# Shaping a nanobody to a helical surface of a luciferase domain-containing protein

The surface covered by this binder is mostly helical, with loops at its margins, and it mixes hydrophobic side chains with polar and charged ones. It belongs to a luciferase domain-containing protein from Thermomonosporaceae, and the sequence used may be just one domain of that protein. The binder is a nanobody of 116 residues.

Target sequence: MRRGRRPRSVSYAELALGRFRDWPLTACRADCPPGRALSLDGRQIVHLHQGNLAEVLLTEQVARRLTEALTASGRVAIPPDTGWVQVHLDTESDLFLLQSLVSLAIKANAPVQGPSRRATTACPHVRPTRA

Starting nanobody: QVQLVESGGGLVQPGGRLRLSCAASGFTSDAAFTQWYRQSPGTERELVAAIIFILGLTDYGDSVKGRFTISRDNAKTTVYLEMNSLKPEDTATYYCSAFVDGKQYWGRGTQVTVSS

Co-folded model of the target and the binder:
């Protein structure tokens, strides 16, 4: 009986946290609950929410520059003017995509300038309006 | 011992062409993306080109768009920068950079000089 096997009881979001274990990021509680986050130097750049939703802070500049290519993939949603991109984690390939997006985010959010003290970000998926 | 090694630089006349190579060795994980940067003395490093492997996406700095092409070999160990229609303004040290497991690695650079 396969019912004792519960792949979805351990979400892909939790599997993603394992993939980032050795990355220069700190796991913490998401500023926009519910969920978990990965922080770069005190700034949350990844949010992992219920329903296997991952959000990655690419910044407005990078998201705008890459919008055409990211949306053409059909795998990434880009809420306008937030700097966050969204990916659903349903397959192993989605985890590899997330790793690539997080790498871009680490690069884009490197402490060169900007308000790193602002831990709260306007995460596009915070409180489900689908209540 | 992880390393990135650039090669293919040199002296070329305006309008000429060069192909730079960036060879990766010693890494246990694949890079998420690779970038080419360039820097002239007294200036900041400038992004020249990027390739994001899982998206099949390439991107270029405005000053080189249409003249330079970034690509990767099938073995996934070498990234190239094909430079056509070279101008004196392209004179710089060219560096490759790769992101592996969320960390950025750099090569030592290769010199490109475009001079008549």
């Amino acid at each position: 009986m396969r019912r004792g096997r519960r792949p979805r009881s351990v979400s892909y979001a939790e599997l993603a946290l394992g993939r980032f274990r050795d990355w220069p990021l700190t796991a913490c509680r998401a500023d926009c609950p519910p969920g978990r986050a990965l922080s770069l130097d005190g700034r949350q750049i990844v949010h992992l929410h219920q329903g296997n939703l991952a959000e990655v802070l690419l910044t407005e500049q990078v998201a705008r520059r890459l919008t055409e290519a990211l949306t053409a993939s059909g795998r990434v949603a880009i809420p306008p003017d937030t700097g966050w991109v969204q990916v659903h984690l349903d397959t192993e390939s989605d985890l590899f995509l997330l790793q690539s997006l997080v790498s871009l985010a680490i690069k884009a959010n490197a402490p060169v300038q900007g308000p790193s003290r602002r831990a709260t970000t306007a995460c596009p998926h915070v409180r489900p309006t689908r209540a | 011992q992880v390393q990135l090694v650039e090669s293919g630089g040199g002296l070329v006349q305006p309008g000429g062409r060069l192909r730079l190579s960036c060879a990766a060795s010693g890494f246990t994980s694949d890079a998420a993306f690779t970038q080419w940067y360039r820097q002239s003395p007294g200036t900041e490093r400038e992004l020249v080109a990027a390739i994001i492997f899982i998206l099949g996406l390439t991107d270029y700095g405005d000053s080189v768009k249409g003249r330079f092409t970034i690509s990767r070999d099938n073995a996934k160990t070498t990234v190239y920068l094909e430079m056509n229609s070279l101008k004196p303004e392209d004179t710089a040290t060219y560096y490759c950079s790769a992101f592996v497991d969320g960390k950025q690695y750099w090569g030592r650079g290769t010199q490109v000089t475009v001079s008549s």

All structures here are computed, and each effect comes from comparing predicted interfaces, with nothing measured. Residues are numbered sequentially along each chain, without an antibody numbering scheme. Each design applies one or more swaps to the parent sequence, meaning the best nanobody found up to that point.

## CDR2 and the target's Arg65

The first design is L55G+D59W, both in the binder's CDR2. Leu55 rests on the target's Leu97, and Asp59 forms a salt bridge with the target's Arg65. Predicted binding of this variant is far weaker than that of the parent sequence, which is kept. No reliable pose emerges. Glycine removes a hydrophobic side chain and tryptophan removes a charge, so either could be responsible.

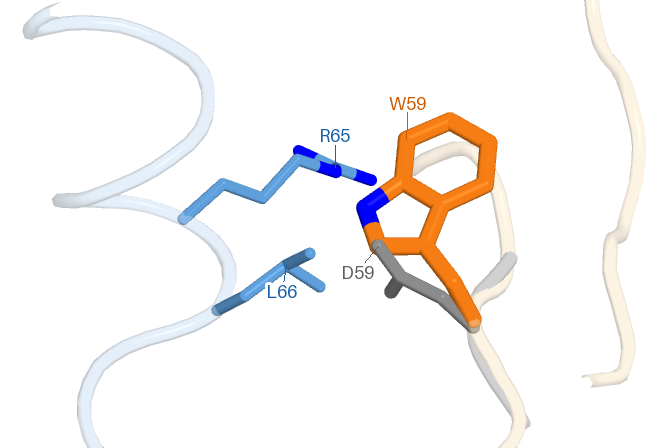
D59W overlaid on the parent pose beside Arg65 and Leu66, with the old side chain gray, the new one orange and target residues blue. Throughout, dashed lines are the polar contacts of just the one model drawn; the text goes by what most predictions agree on, which may be fewer bonds.

D59R changes only the binder's partner in that salt bridge. This swap is expected to weaken the complex greatly, and it is set aside. Again the model cannot place the binder with confidence. The likely reason is that an attraction to the target's Arg65 becomes a repulsion, in a region where the binder's Lys65 already brings a positive charge close.

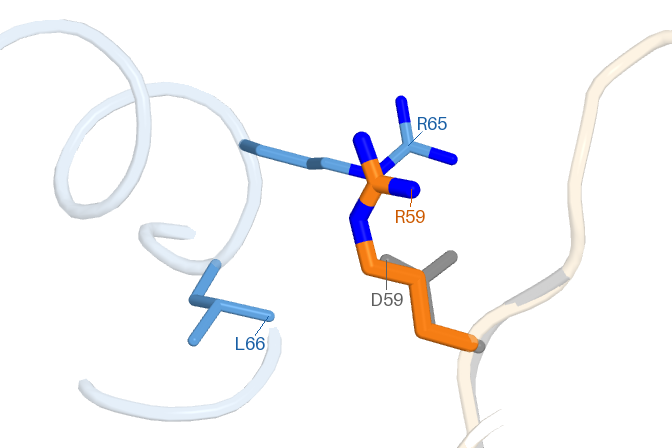
D59R overlaid on the parent pose, with the target's Arg65 and Leu66.

## CDR1 and CDR2 around the target's Ser100 and Leu104

F33L alters a CDR1 ring that lies against the target's Ser103 and Leu104. Once it is introduced, the nanobody becomes a weaker binder in the prediction, so Phe33 stays. Leucine reaches the same target residues, and the binder's Ala31 gains a backbone hydrogen bond to Ser100. However, the binder's Ala32 loses its packing on Ser100, and its Lys103 leaves the target's Pro24. A flat ring may seat the surrounding loops better than a branched chain does.

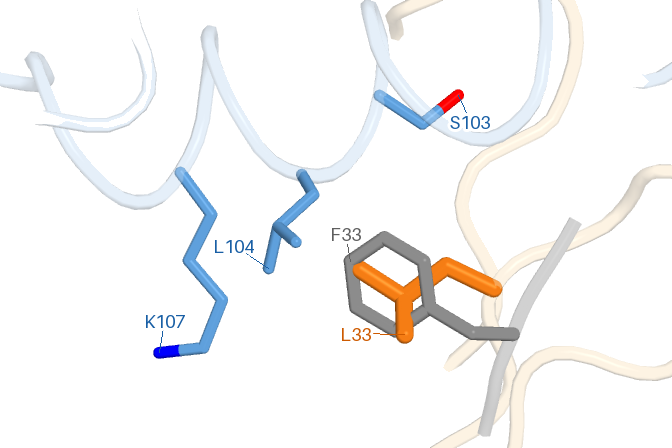
F33L next to the target's Ser103, Leu104 and Lys107.

In I52V+I54L, the CDR2 residues replaced are Ile52, which contacts the target's Leu104, and Ile54, which contacts Phe96 and Leu97. The pair strongly disfavors predicted binding and is dropped. There is no dependable pose to inspect. Both swaps preserve hydrophobic character, which suggests that shape matters here, though their effects cannot be separated.

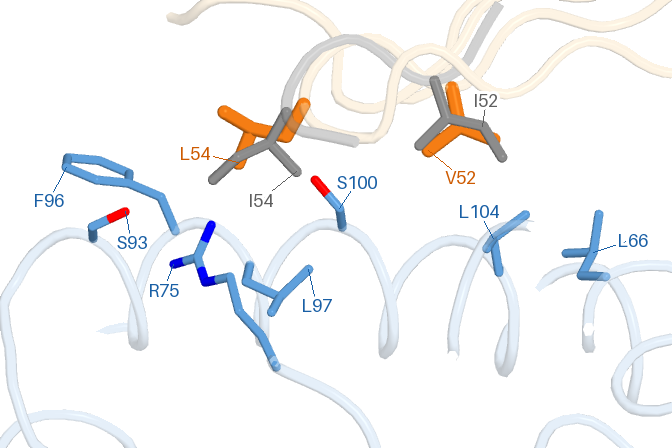
I52V+I54L amid target residues including Phe96, Leu97, Ser100 and Leu104.

A32D+I52L combines a CDR1 swap at Ala32, which sits on the target's Ser100, with another replacement of Ile52, the neighbor of Leu104. The computed binding of this design is stronger than that of the parent sequence, and both swaps are carried forward. Asp32 packs against the target's Gln99, Ser100 and Ser103 and hydrogen bonds to each. Leu52 now leans on Ser100, while the binder's Asp59 adds packing against Arg65. A carboxylate can accept hydrogen bonds from amide and hydroxyl groups, which alanine's methyl cannot. That plausibly explains the gain, although Leu52 may share the credit.

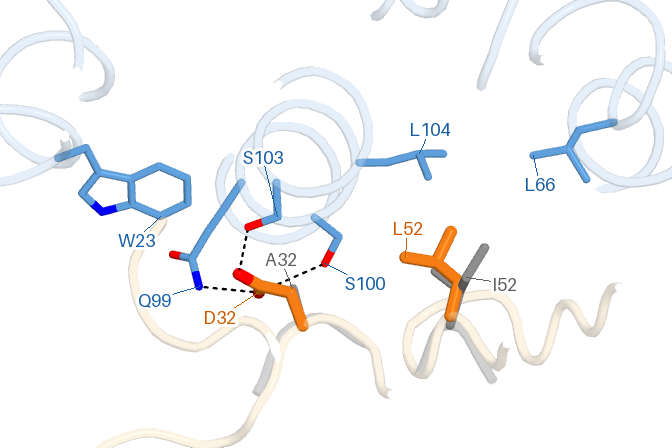
A32D+I52L with the target's Gln99, Ser100, Ser103 and Leu104.

## The margins and the polar patch

D59W+K103Y acts on separate margins of the interface. The binder's Asp59 packs against and pairs with Arg65, while Lys103 in CDR3 only grazes the target's Asp22. These swaps are expected to leave the complex much weaker, and neither is retained. The binder has no well-defined placement. Loss of the salt bridge is the natural suspect, as in the earlier swaps of Asp59, but Tyr103 may also contribute.

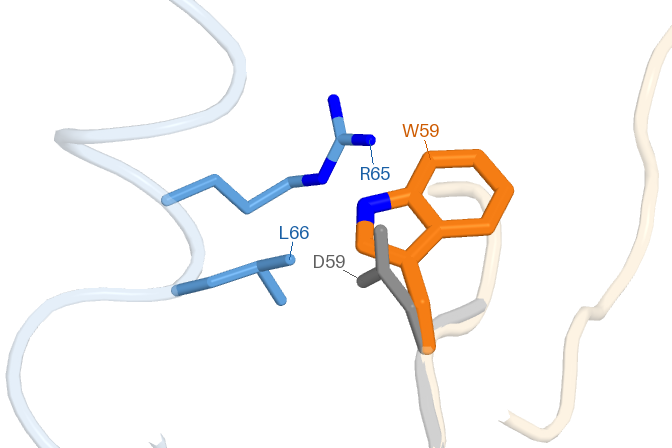
D59W overlaid on the parent pose near the target's Arg65 and Leu66.

D32N+Q35Y changes the CDR1 aspartate bonded to the target's Gln99, Ser100 and Ser103, along with Gln35, which just brushes Lys107. With both in place, the nanobody is predicted to be a far weaker binder, so the parent sequence stands. The model settles on no trustworthy pose. Asparagine turns an acceptor oxygen into a donor group and might disrupt the hydrogen bonds, or the bulky tyrosine might crowd the interface.

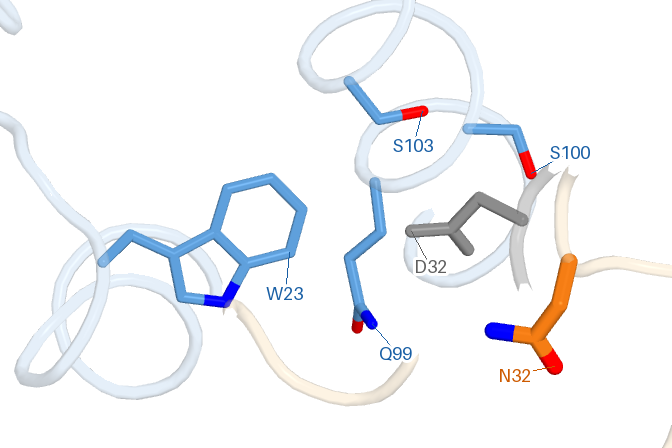
D32N beside the target's Trp23, Gln99, Ser100 and Ser103.

## The target's Phe96, Trp23 and Lys107

I54P replaces the binder's isoleucine that lies on Phe96 and Leu97. It has a roughly neutral influence on predicted binding and is not adopted. Proline keeps those contacts and also touches Ser100. Elsewhere, the binder's Asp32 gains a backbone hydrogen bond to Ser100, Leu55 reaches Ser73, and Asp101 hydrogen bonds to Gln99. These additions bring no clear benefit, but the result suggests that isoleucine's full bulk is unnecessary.

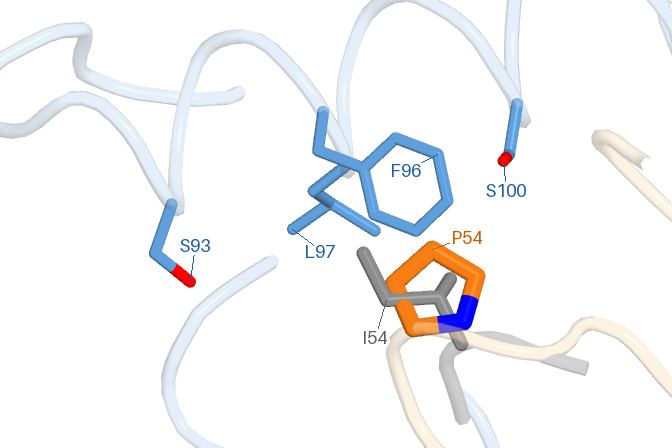
I54P with the target's Ser93, Phe96, Leu97 and Ser100.

D101Q+G102S lies in CDR3. Asp101 rests against the target's Trp23, and Gly102 skims Trp23, Pro24, Ser103 and Ile106. Modelled binding falls far below that of the parent sequence, which remains in place. Gln101 makes only a glancing contact with Trp23, Ser102 packs there instead, and the binder's Asp59 loses its packing on Arg65. The loop may need glycine's flexibility or aspartate's charge, but these modest contact changes do not explain so large a drop.

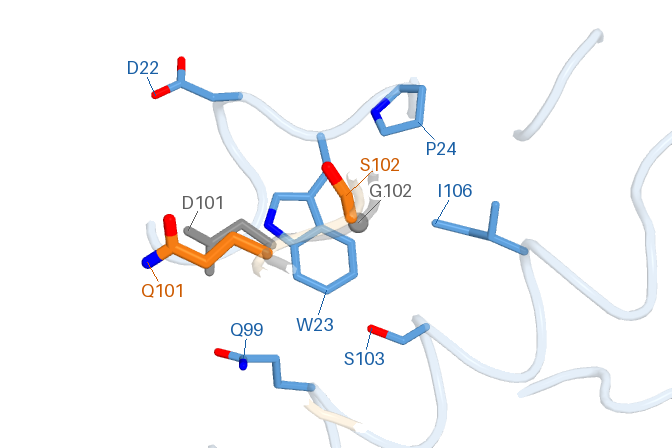
D101Q+G102S near target residues including Trp23, Pro24 and Ile106.

D32T+F33L changes adjacent CDR1 residues. Asp32 bonds to the target's Gln99, Ser100 and Ser103, and Phe33 now spans Ser103, Leu104 and Lys107. The combination is expected to weaken the complex and is discarded. Thr32 still packs on Gln99 and Ser100 but hydrogen bonds only to Ser103, and Leu33 holds only Leu104. Both the polar network and the packing appear thinner. Since F33L was unfavorable by itself earlier, threonine's share is uncertain.

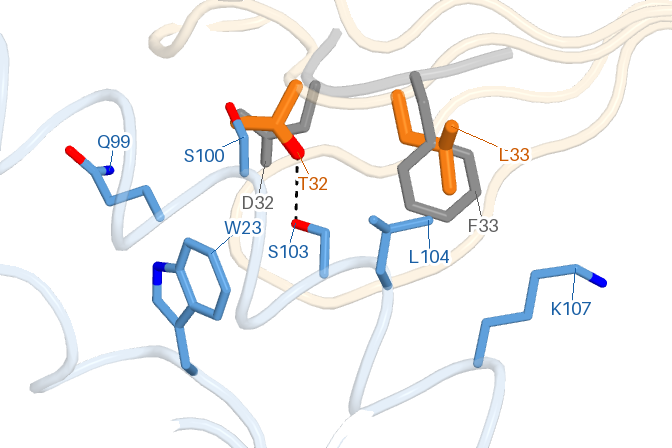
D32T+F33L facing the target's Gln99, Ser100, Ser103, Leu104 and Lys107.

F33Y+F99Y adds a hydroxyl to each of two binder rings. Phe33 covers the target's Ser103, Leu104 and Lys107, and Phe99 in CDR3 touches Ser103 and Lys107. Once these swaps are introduced, the nanobody is a tighter binder by prediction, and this design becomes the parent sequence. Tyr33 keeps the same partners, while Tyr99 packs on Lys107 alone. Tyrosine may suit a partly polar surface while preserving the ring shape. No new hydrogen bond appears, however, so the contacts leave the gain unexplained.

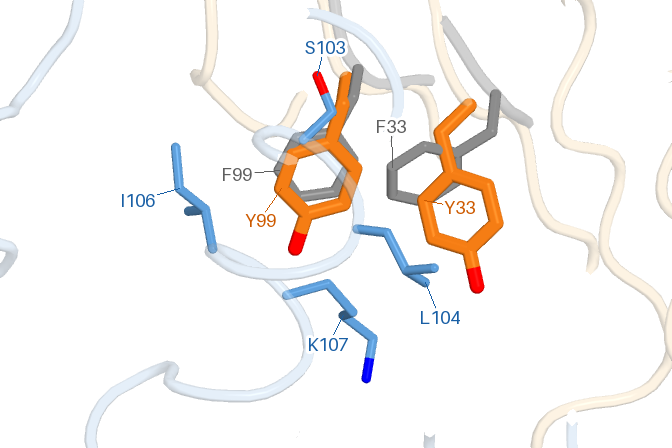
F33Y+F99Y with the target's Ser103, Leu104, Ile106 and Lys107.

Y33Q+Y99R replaces those same rings, Tyr33 on the target's Ser103, Leu104 and Lys107, and Tyr99 on Lys107. This heavily disfavors binding in the model, and the tyrosines stay. No convincing pose is found. Flexible polar chains probably make poor substitutes for flat packing surfaces, and Arg99 would bring a positive charge toward Lys107.

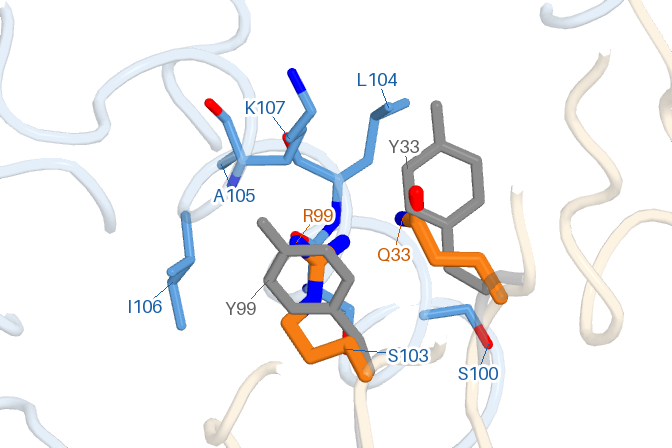
Y33Q+Y99R overlaid on the parent pose, with target residues including Ser103, Leu104 and Lys107.

## The hydrophobic stretch and its neighbors

I54A shortens the CDR2 side chain that contacts the target's Phe96, Leu97 and Ser100. Predicted binding of this variant is stronger than that of the parent sequence, and the swap is carried forward. Ala54 still packs on Phe96 and Leu97, and it makes a backbone hydrogen bond to Ser100. The binder's Asp32 gains a backbone hydrogen bond to Ser100 too, and both Asp32 and Phe53 reach Phe96. Asp59 gives up its packing on Arg65 but keeps the salt bridge. A small side chain seems to let the loops settle closer, which fits the tolerance of proline and the poor showing of the design containing Leu54.

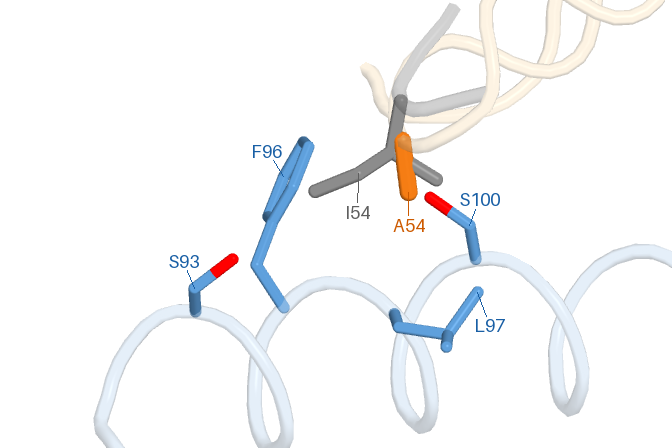
I54A against the target's Ser93, Phe96, Leu97 and Ser100.

In D32Y+L57H, the binder's Asp32 starts out packed on Phe96 and bonded to Gln99, Ser100 and Ser103, while Leu57 in CDR2 lies on the target's Leu66, Ala69 and Leu70. The pair is expected to weaken the complex severely and is not kept. The binder's position becomes uncertain. Tyrosine may be too large for the polar patch, and histidine may be too polar for the hydrophobic one.

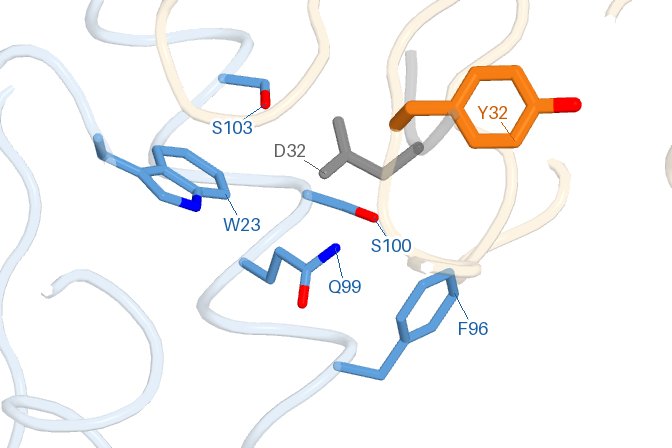
D32Y overlaid on the parent pose near the target's Phe96, Gln99, Ser100 and Ser103.

Y33W+D59N changes the binder's ring over Ser103, Leu104 and Lys107, together with its salt bridge partner for Arg65. With these swaps, the nanobody becomes a much weaker binder in the computation, and the parent sequence is retained. No pose is predicted with confidence. Asparagine keeps aspartate's size but lacks its charge, which could suffice to explain the loss, so tryptophan cannot be judged separately.

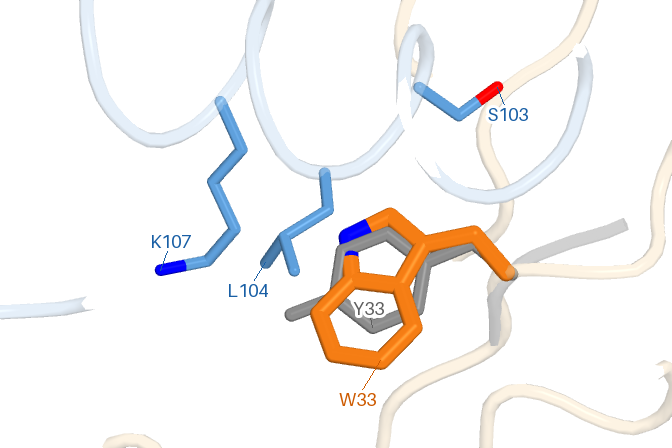
Y33W overlaid on the parent pose, with the target's Ser103, Leu104 and Lys107.

L55S+K103T replaces the binder's Leu55, which bridges the target's Leu70 and Leu97, and its Lys103, which rests on Pro24. Together the swaps sharply disfavor predicted binding and are set aside. The model offers no firm placement. Serine, like glycine earlier, would leave hydrophobic surface uncovered, although neither was tried alone and the shorter Thr103 could also matter.

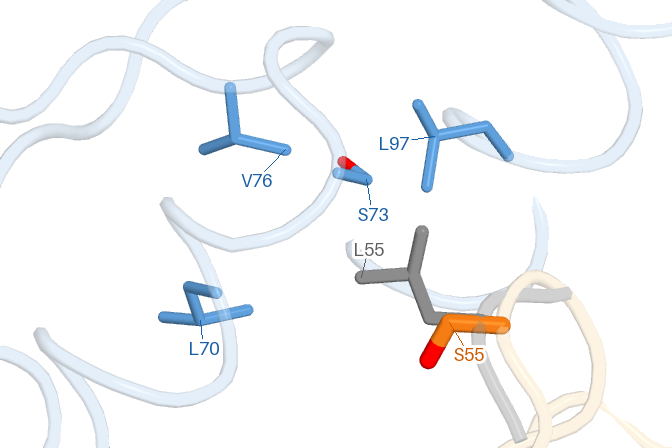
L55S overlaid on the parent pose among the target's Leu70, Ser73, Val76 and Leu97.

L57F+D59F puts rings in place of the binder's Leu57, on Leu66, Ala69 and Leu70, and its Asp59, paired with Arg65. Computed binding is far weaker than that of the parent sequence, which is unchanged. A credible pose is again lacking. Phe59 cannot form the salt bridge, and Phe57 may be too bulky for its site.

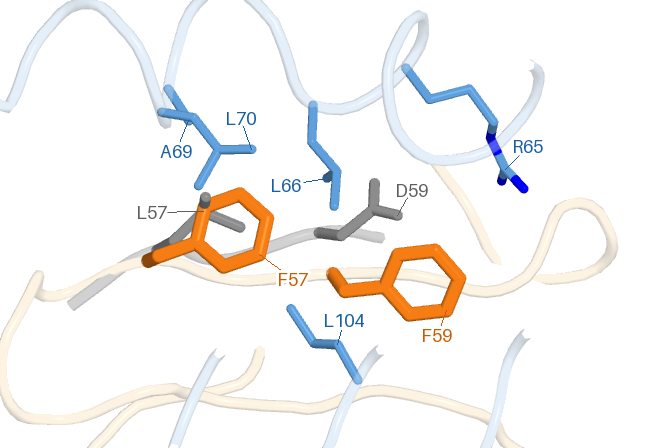
L57F+D59F beside the target's Arg65, Leu66, Ala69, Leu70 and Leu104.

## What this target wants from a binder

The best design overall carries A32D+F33Y+I52L+I54A+F99Y. It is predicted to bind far better than the starting nanobody, and its interface is modelled with confidence.

Final nanobody: QVQLVESGGGLVQPGGRLRLSCAASGFTSDADYTQWYRQSPGTERELVAAILFALGLTDYGDSVKGRFTISRDNAKTTVYLEMNSLKPEDTATYYCSAYVDGKQYWGRGTQVTVSS

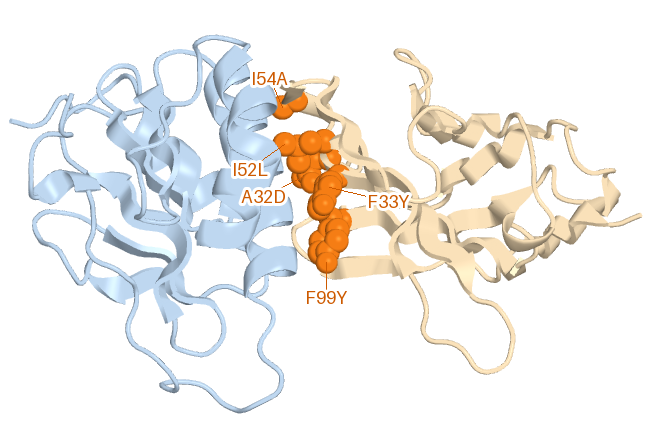
The whole final complex, with the target pale blue, the binder pale orange and side chains that differ from the start as orange spheres.

The predictions favor a short, acidic side chain at binder position 32, where aspartate hydrogen bonds with the target's Gln99, Ser100 and Ser103. They also favor aspartate at position 59, opposite Arg65. Every design that replaces it fares far worse, though only the charge reversal was tried alone.

The target's hydrophobic stretch appears to reward fit more than bulk. Alanine is favored at binder position 54, against Phe96 and Leu97. Leucines at 55 and 57 cover Leu66, Ala69, Leu70 and Leu97, and the leucine at 52 sits by Ser100. Over Ser103, Leu104 and Lys107, the predictions favor aromatic rings at binder positions 33 and 99, with paired tyrosines the best combination tried.

The clearest things to avoid are a positive charge facing Arg65 and leucine in place of the ring at position 33. Paired swaps also caution against replacing Asp32, putting small or polar residues at 55, putting rings at 57, and altering the CDR3 segment from Asp101 to Lys103 beside the target's Trp23 and Pro24.